# A nanobody against a Trm112 family protein

A leucine closes the target sequence, and its greasy side chain and polar backbone offer a binder two different things to hold. The target was a Trm112 family protein, and the binder was a nanobody. All structures and binding outcomes here were predicted computationally, and none was measured in an experiment.

Target sequence: MNSELLEIICCPETKQELLLAERDVVRKINRSIRDGAIKNRGGETVKERIDGGLIRKDGTVLYPIRKDIPILLIDESIKL

Starting nanobody: QVQLQESGGGLVQAGGSLRLSCAASGSISSLNPMGWYRQAPGKEREFVATIRRFDITNYADSVKGRFTISRDNAKNTVYLQMNSLKPEDTAVYYCAVPKWSDSPYDIENAYWGQGTQVTVSS

This is the structural model for those sequences.
Amino acid sequence: MNSELLEIICCPETKQELLLAERDVVRKINRSIRDGAIKNRGGETVKERIDGGLIRKDGTVLYPIRKDIPILLIDESIKL
Amino acid sequence: QVQLQESGGGLVQAGGSLRLSCAASGSISSLNPMGWYRQAPGKEREFVATIRRFDITNYADSVKGRFTISRDNAKNTVYLQMNSLKPEDTAVYYCAVPKWSDSPYDIENAYWGQGTQVTVSS
């Protein structure tokens, strides 16, 4: 994920700025994914680990990044 | 219902440090976010810091870099480490959690502790 892309992408729901999640946050999310403890906003249990995340500026939603691709879909996002 | 108990306030000289604690008990299934707010005499209660799932934190600009919020989930306790304290940090500090997901942090829609006084002398 390059920094120029981060400057132009925004939350598809609210248009708020997205911020790259810190490594420690990603690690904690992946631990919860492994334990089957995360549902996305579409109601599905998240089974695949994430490589990163984009957190909406208000801190309430994370969009997964997998294989350098941000998954900017409301139903795939994780409520924080 | 959630009960919140703050502790750790006191009198401290400018430049000093204090660590506040907030222990949560009761129906603790929705302690997200947990927050610190403060109210100085004659002023409205203002946001200080929150901590959310996965230890995602937010701070008021006035405290950023000086205050650190953290939590111990095993103890259902949130902490506020306050460094480089200034006289303008003098206030009653309150711990708060929302009554339901996404509820506003006002008197009617959040659970609040009784507060702990922090006084910073110059």

Residues are numbered sequentially along each chain, without an antibody numbering scheme. That leucine, the target's L80, lay at a site shared with a helix bearing V25, K28, I29 and S32, the strand residue I55, and a loop from K57 to T60. Each trial edited the nanobody and was compared with the baseline, the best design up to that point.

## The helix and the target's tail

Trial 1 changed F to V at position 54, in CDR2. Taken alone, this variant was predicted to bind far less tightly than the baseline. F54 had rested against the target's K28, I29, S32 and L80, whereas the variant had no reliable pose. A short, branched valine probably could not span the gap between helix and tail.

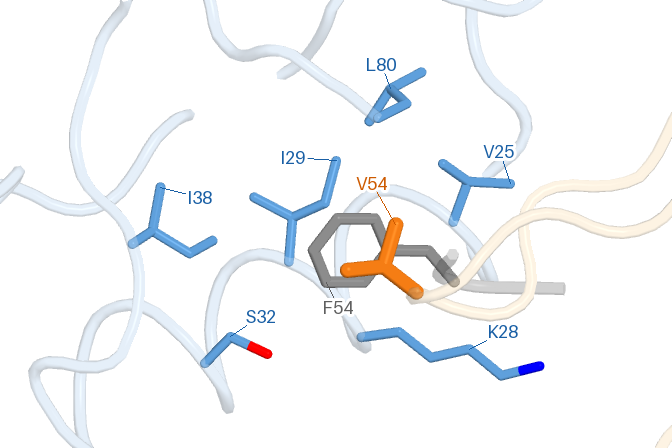
F to V at position 54 near the target's K28, I29 and L80, with the old side chain gray, the new one orange and target residues blue. The close-ups each come from a single predicted structure, whose polar contacts are dashed; a bond that most other predictions lack is treated as absent in the text.

Trial 2 combined R to D at position 53 with S to Q at position 101. The predicted outcome was a large loss of affinity. R53 had hydrogen-bonded to the backbone of the target's K79 and leaned on L80, while S101 only grazed K79. No dependable complex emerged. Aspartate lacks arginine's reach and hydrogen-bond donors, a plausible cause, though the edits were not separated.

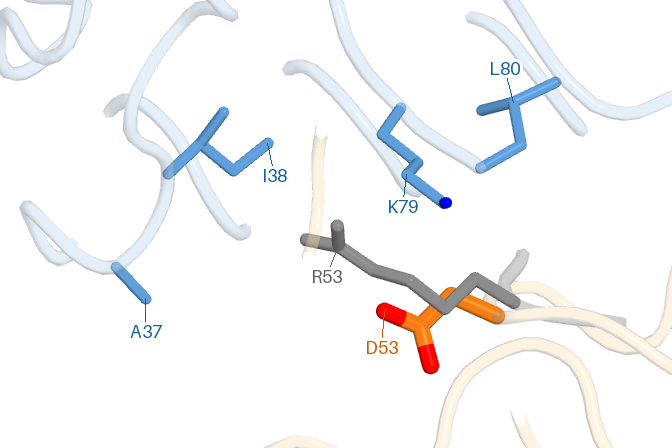
R to D at position 53, beside the target's K79 and L80.

## The hydrophobic patch at V25 and I55

Trial 3 changed I to V at position 56. Introduced into the baseline, it produced a gain in predicted binding and was kept. Both side chains lay against the target's V25, I55 and L80, so the contacts did not explain the gain.

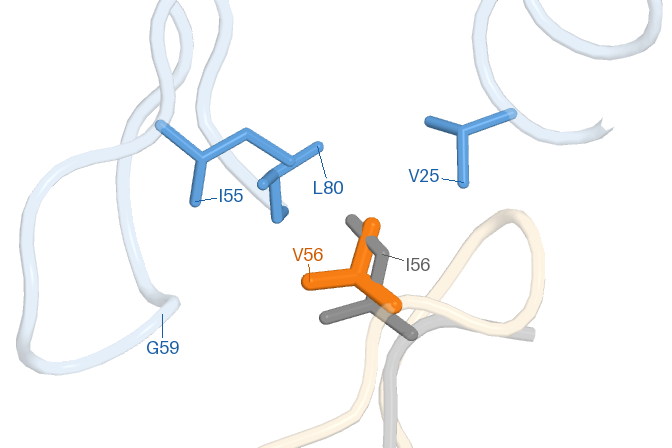
I to V at position 56, with the target's V25, I55 and L80.

Trial 4 paired V to Y at position 56 with P to S at position 98. The pair appeared to boost predicted binding, and both edits were carried forward. The tyrosine still covered the target's V25 and I55, but met G59 in place of L80. Position 98 made no lasting contact as either residue.

Elsewhere, the binder's D55 settled against K28, W100 reached K79, and the S103 backbone hydrogen-bonded to K79, while F54 left the target's S32. Removing a rigid proline may have let CDR3 adjust, but this trial could not divide the credit.

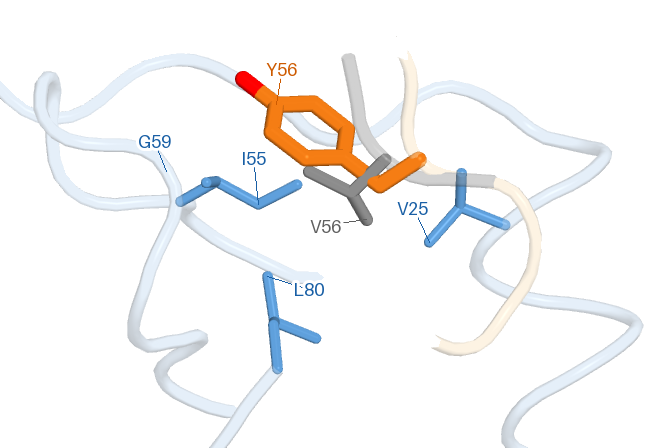
V to Y at position 56, with the target's V25, I55, G59 and L80.

## The backbone of K79 and L80

Trial 5 made R to K at position 53 and P to L at position 104. With these edits, predicted affinity fell sharply. R53 had bonded to the target's K79 backbone, P104 had only brushed R41 and K79, and the variant could not be placed with confidence. Lysine keeps the charge but loses arginine's flat array of donors, although the lost proline could also have mattered.

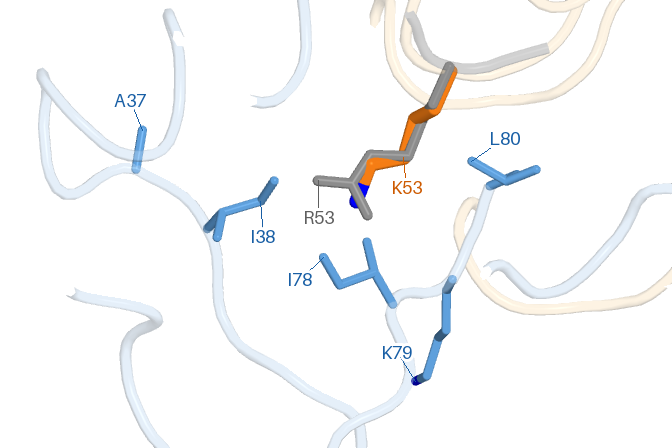
R to K at position 53, near the target's I78, K79 and L80.

Trial 6 brought together N to Q at position 32, R to L at position 52 and Y to H at position 56. In sum, they were a major setback for predicted binding. The binder's N32 and R52 had both hydrogen-bonded to the target's L80 backbone, and Y56 had covered the hydrophobic patch. Leucine's side chain cannot form such a bond, but with no credible pose, no single edit could be blamed.

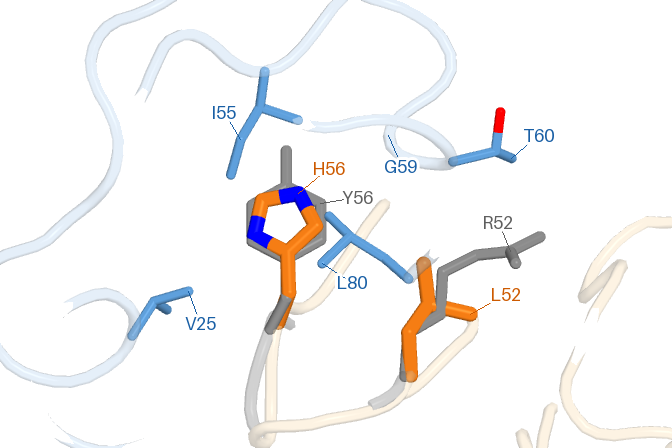
Y to H at position 56 and R to L at position 52, near the target's V25, I55, G59, T60 and L80.

## The helix face and the neighboring patch

Trial 7 changed F to Y at position 54. On its own, this variant was expected to bind much more weakly. The ring still touched the target's K28, I29, I38 and L80, but the binder lost the N32 bond to L80, the R53 bond to K79 and the W100 contact with K79. The added hydroxyl may have fitted poorly in this largely nonpolar spot and displaced nearby residues.

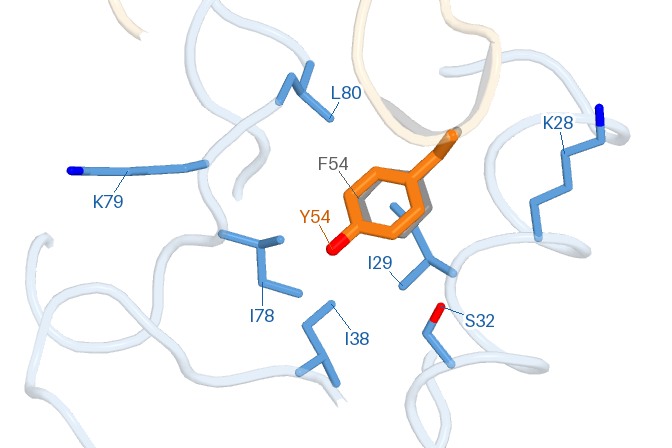
F to Y at position 54, among the target's K28, I29, I38 and L80.

Trial 8 joined Y to H at position 56 with S to D at position 103. The prediction was a steep drop in affinity. Histidine touched the target's I55, G59 and L80 but left V25. Position 103 lost its backbone bond to K79, and the binder's N32 lost its bond to L80. Either a more polar ring on the patch or a disturbed CDR3 could have been responsible.

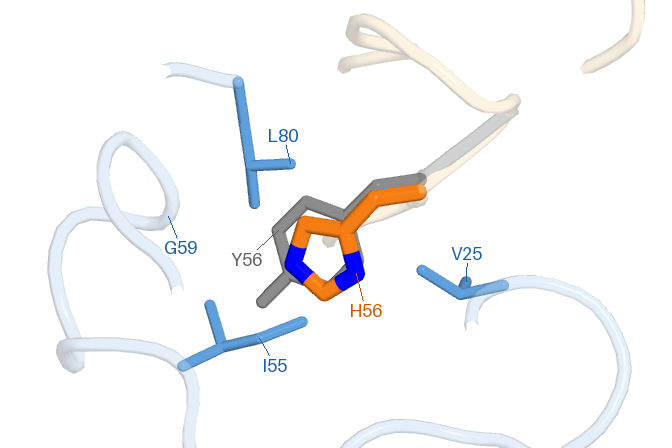
Y to H at position 56, with the target's V25, I55, G59 and L80.

Trial 9 made D to G at position 55 and D to T at position 102. Placed in the baseline, they produced a large loss in modelled binding. D55 had formed a salt bridge with the target's K28, whereas D102 by then scarcely reached K79. The variant had no trustworthy pose. Losing the salt bridge seemed the likelier cause, though neither edit was isolated.

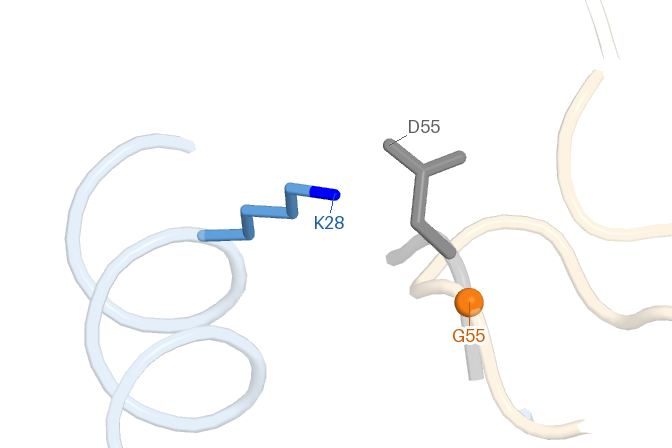
D to G at position 55, opposite the target's K28.

Trial 10 combined F to Q at position 54 with Y to W at position 56. They appeared to compromise predicted binding severely. The original rings had covered the target's helix face and hydrophobic patch, and no convincing complex formed without them. Glutamine may have been too polar, tryptophan too bulky, or both.

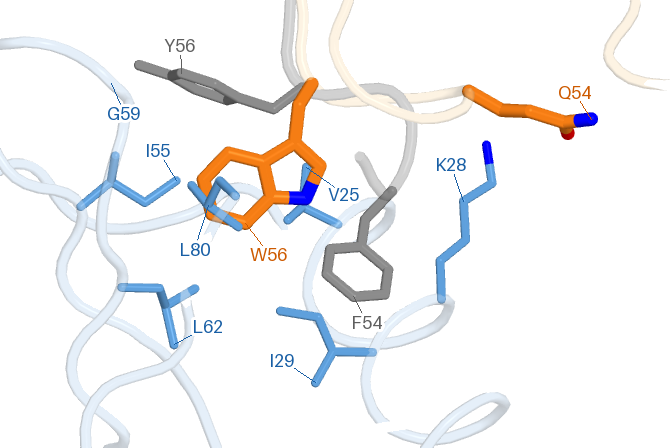
Y to W at position 56 and F to Q at position 54, laid onto the earlier pose near the target's V25, K28, I29, I55 and L80.

Trial 11 changed Y to I at position 56. Predicted affinity stayed about where it was, and the baseline kept tyrosine. Isoleucine held the target's V25 and I55 and traded G59 for L80. The binder's R52 gained contact with T60, N58 with the K57 backbone and W100 with L80, while D55 stopped packing against K28.

The patch thus seemed to accept either an aliphatic or an aromatic partner. This variant also differed from the starting design only by S98, suggesting that the serine had contributed to the earlier gain.

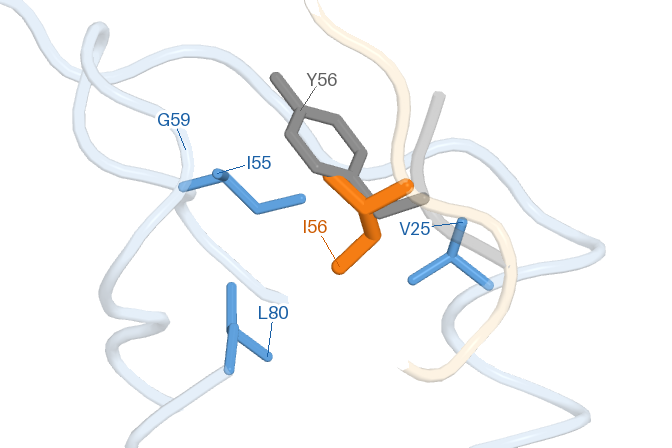
Y to I at position 56, with the target's V25, I55, G59 and L80.

Trial 12 paired Y to S at position 56 with D to R at position 102. The result was a serious setback in predicted affinity. Serine retained only the target's V25, and arginine, like the aspartate, hardly met K79. The pose shifted: the binder's F54 regained S32 and D61 formed a salt bridge with K57, but N32 lost its bond to L80, D55 its packing on K28 and W100 its contact with K79. An uncovered patch and a positive charge near K79 were both possible causes.

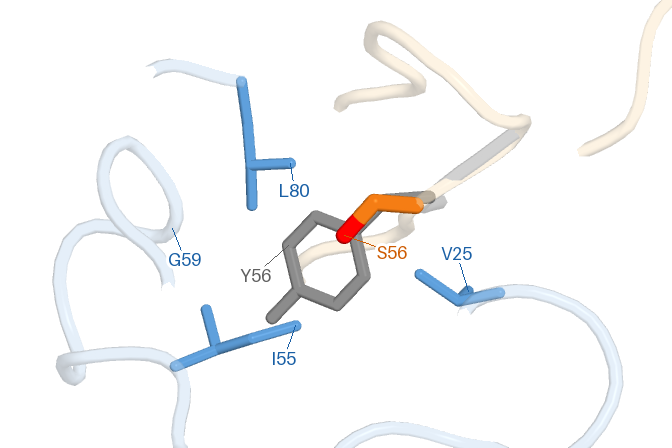
Y to S at position 56, with the target's V25, I55, G59 and L80.

## The K57 to T60 loop and the tail

Trial 13 made I to V at position 28, N to Q at position 58 and D to Y at position 102. Together they were predicted to bind more tightly, and all three entered the baseline. The binder's position 28 stayed clear of the target. The longer Q58 hydrogen-bonded to the target's K57 backbone, and Y102 lay against K79 and L80, whose carbon-rich side chains suit a ring.

The binder's R52 also bonded to the G59 backbone and rested on G59 and T60. The new contacts apparently outweighed the loss of those from N32 to L80 and from W100 and S101 to K79, though no single edit could be credited.

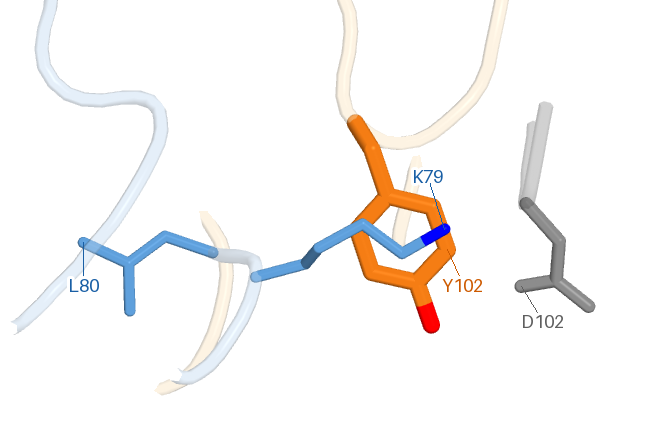
D to Y at position 102 beside the target's K79 and L80, with the old binder laid onto the new pose.

Trial 14 changed R to K at position 53, this time alone. The predicted outcome was a large loss of affinity. Lysine still touched the target's L80 but made no bond to the K79 backbone, and the binder's Y102 came away from both residues. The return of the N32 bond and a Y56 contact, both to L80, did not compensate. Positive charge alone seemed insufficient here.

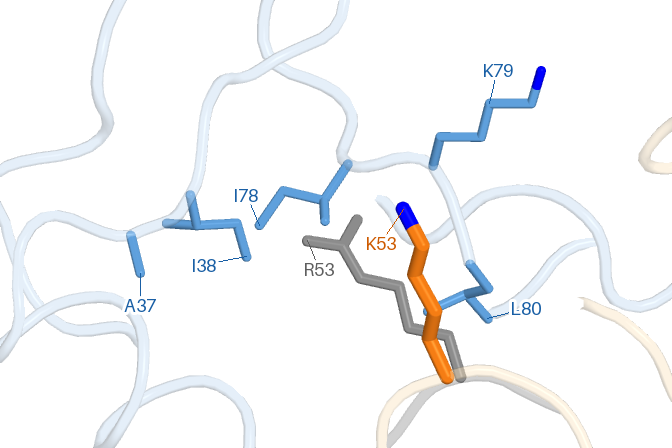
R to K at position 53, near the target's I78, K79 and L80.

Trial 15 changed R to S at position 53. In the baseline, it produced a heavy loss in predicted binding. Serine also kept contact with the target's L80, and the only interaction to disappear was the bond to the K79 backbone. This was the clearest sign that the bond mattered.

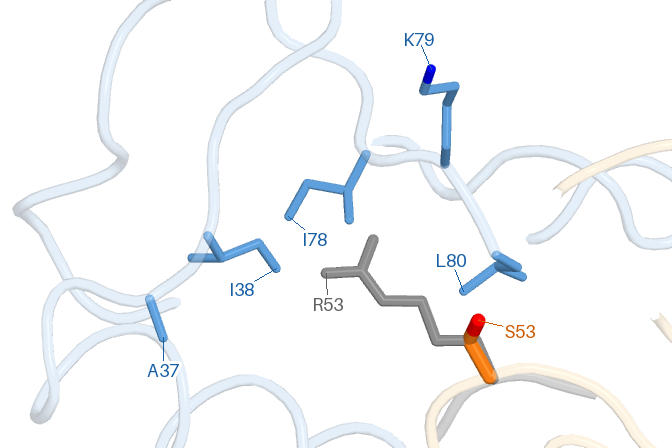
R to S at position 53, near the target's I78, K79 and L80.

## Across CDR2 and CDR3

Trial 16 combined R to S at position 52, F to M at position 54 and Y to W at position 102. The set appeared to weaken predicted binding greatly, and the pose became uncertain. The original residues had held the target's G59 and T60, its helix face and its tail, respectively. Serine is short, methionine flexible and tryptophan bulky, so any of them might have spoiled the fit.

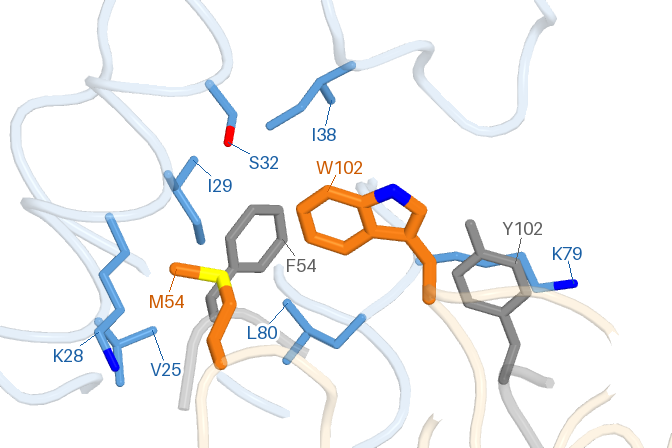
F to M at position 54 and Y to W at position 102, near the target's K28, I29, K79 and L80.

Trial 17 made R to V at position 53, Y to V at position 56 and Q to N at position 58. With these, computed affinity fell a long way. R53 and Q58 had bonded to the target's backbone and Y56 had covered the patch, but the variant found no secure pose. V56 and N58 had both appeared in earlier baselines, so suspicion fell mainly on V53, whose side chain cannot hydrogen-bond.

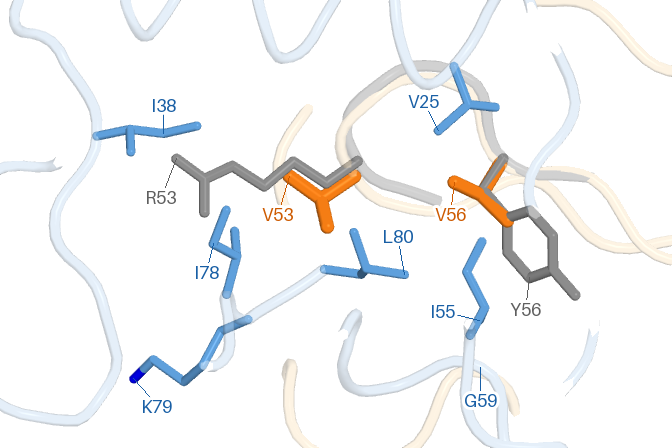
Y to V at position 56 and R to V at position 53, laid onto the earlier pose near the target's V25, I55, K79 and L80.

Trial 18 changed Y to F at position 105. It amounted to an improvement in predicted binding and was kept. Neither ring made a persistent contact with the target, so the contacts left the gain unexplained.

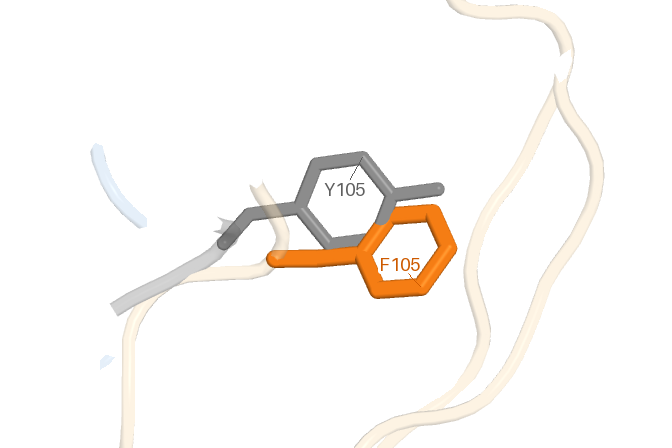
Y to F at position 105, with no target residue close enough to be drawn.

Trial 19 changed D to Y at position 55. Taken alone, this variant was predicted to bind far less tightly. Aspartate had both packed against the target's K28 and paired with its charge, and the tyrosine variant had no reliable pose. As with glycine here, the missing negative charge was a likely explanation.

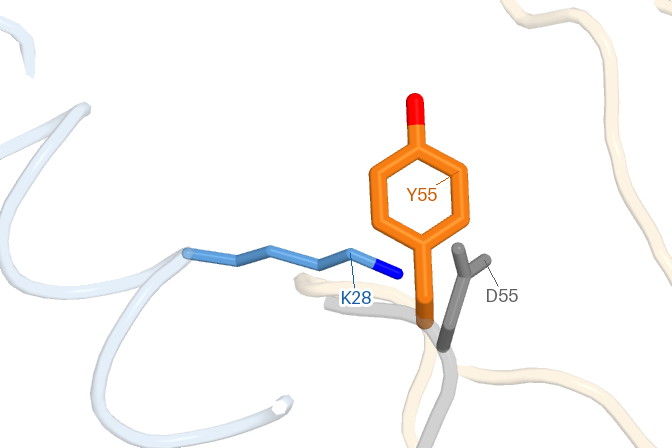
D to Y at position 55, opposite the target's K28.

## What the target asked of a binder

The best design came from trial 18 and was predicted to bind far better than the start, with a confidently modelled interface. It differed from the start by V28, Y56, Q58, S98, Y102 and F105.

Final nanobody: QVQLQESGGGLVQAGGSLRLSCAASGSVSSLNPMGWYRQAPGKEREFVATIRRFDYTQYADSVKGRFTISRDNAKNTVYLQMNSLKPEDTAVYYCAVSKWSYSPFDIENAYWGQGTQVTVSS

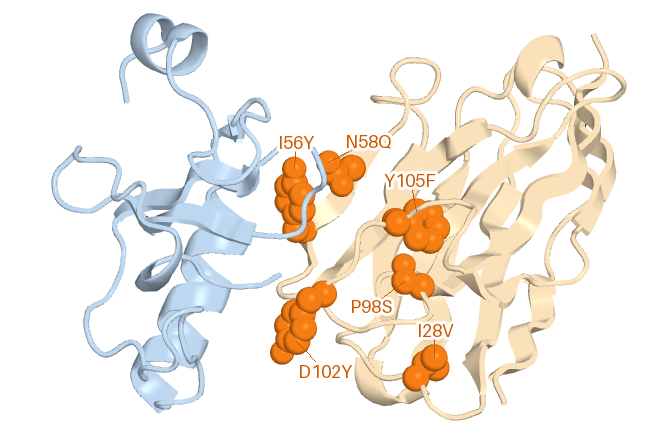
The whole final complex, with the target pale blue, the binder pale orange and side chains that differ from the start as orange spheres.

The predictions favored an interface carried mainly by CDR2, where three binder residues resisted every replacement tried. R53 bonded to the target's K79 backbone, F54 set a nonpolar ring against K28, I29, I38 and L80, and D55 supplied a negative charge for K28. Position 56 was more tolerant, with tyrosine, isoleucine or valine covering the target's V25 and I55.

Around this core, the favored design had R52 and Q58 reaching the backbone of the target's G59 and K57, Y102 on K79 and L80, and P104 on T60, although none of these was tested alone. The predictions also favored S98 and F105, which made no steady contact with the target.

They argued against losing the backbone bond at position 53, shrinking or adding polarity to the ring at 54, and removing the acid at 55. Less certainly, they disfavored histidine, serine or tryptophan at 56. Even conservative edits, R to K at position 53 and F to Y at position 54, carried a large predicted cost.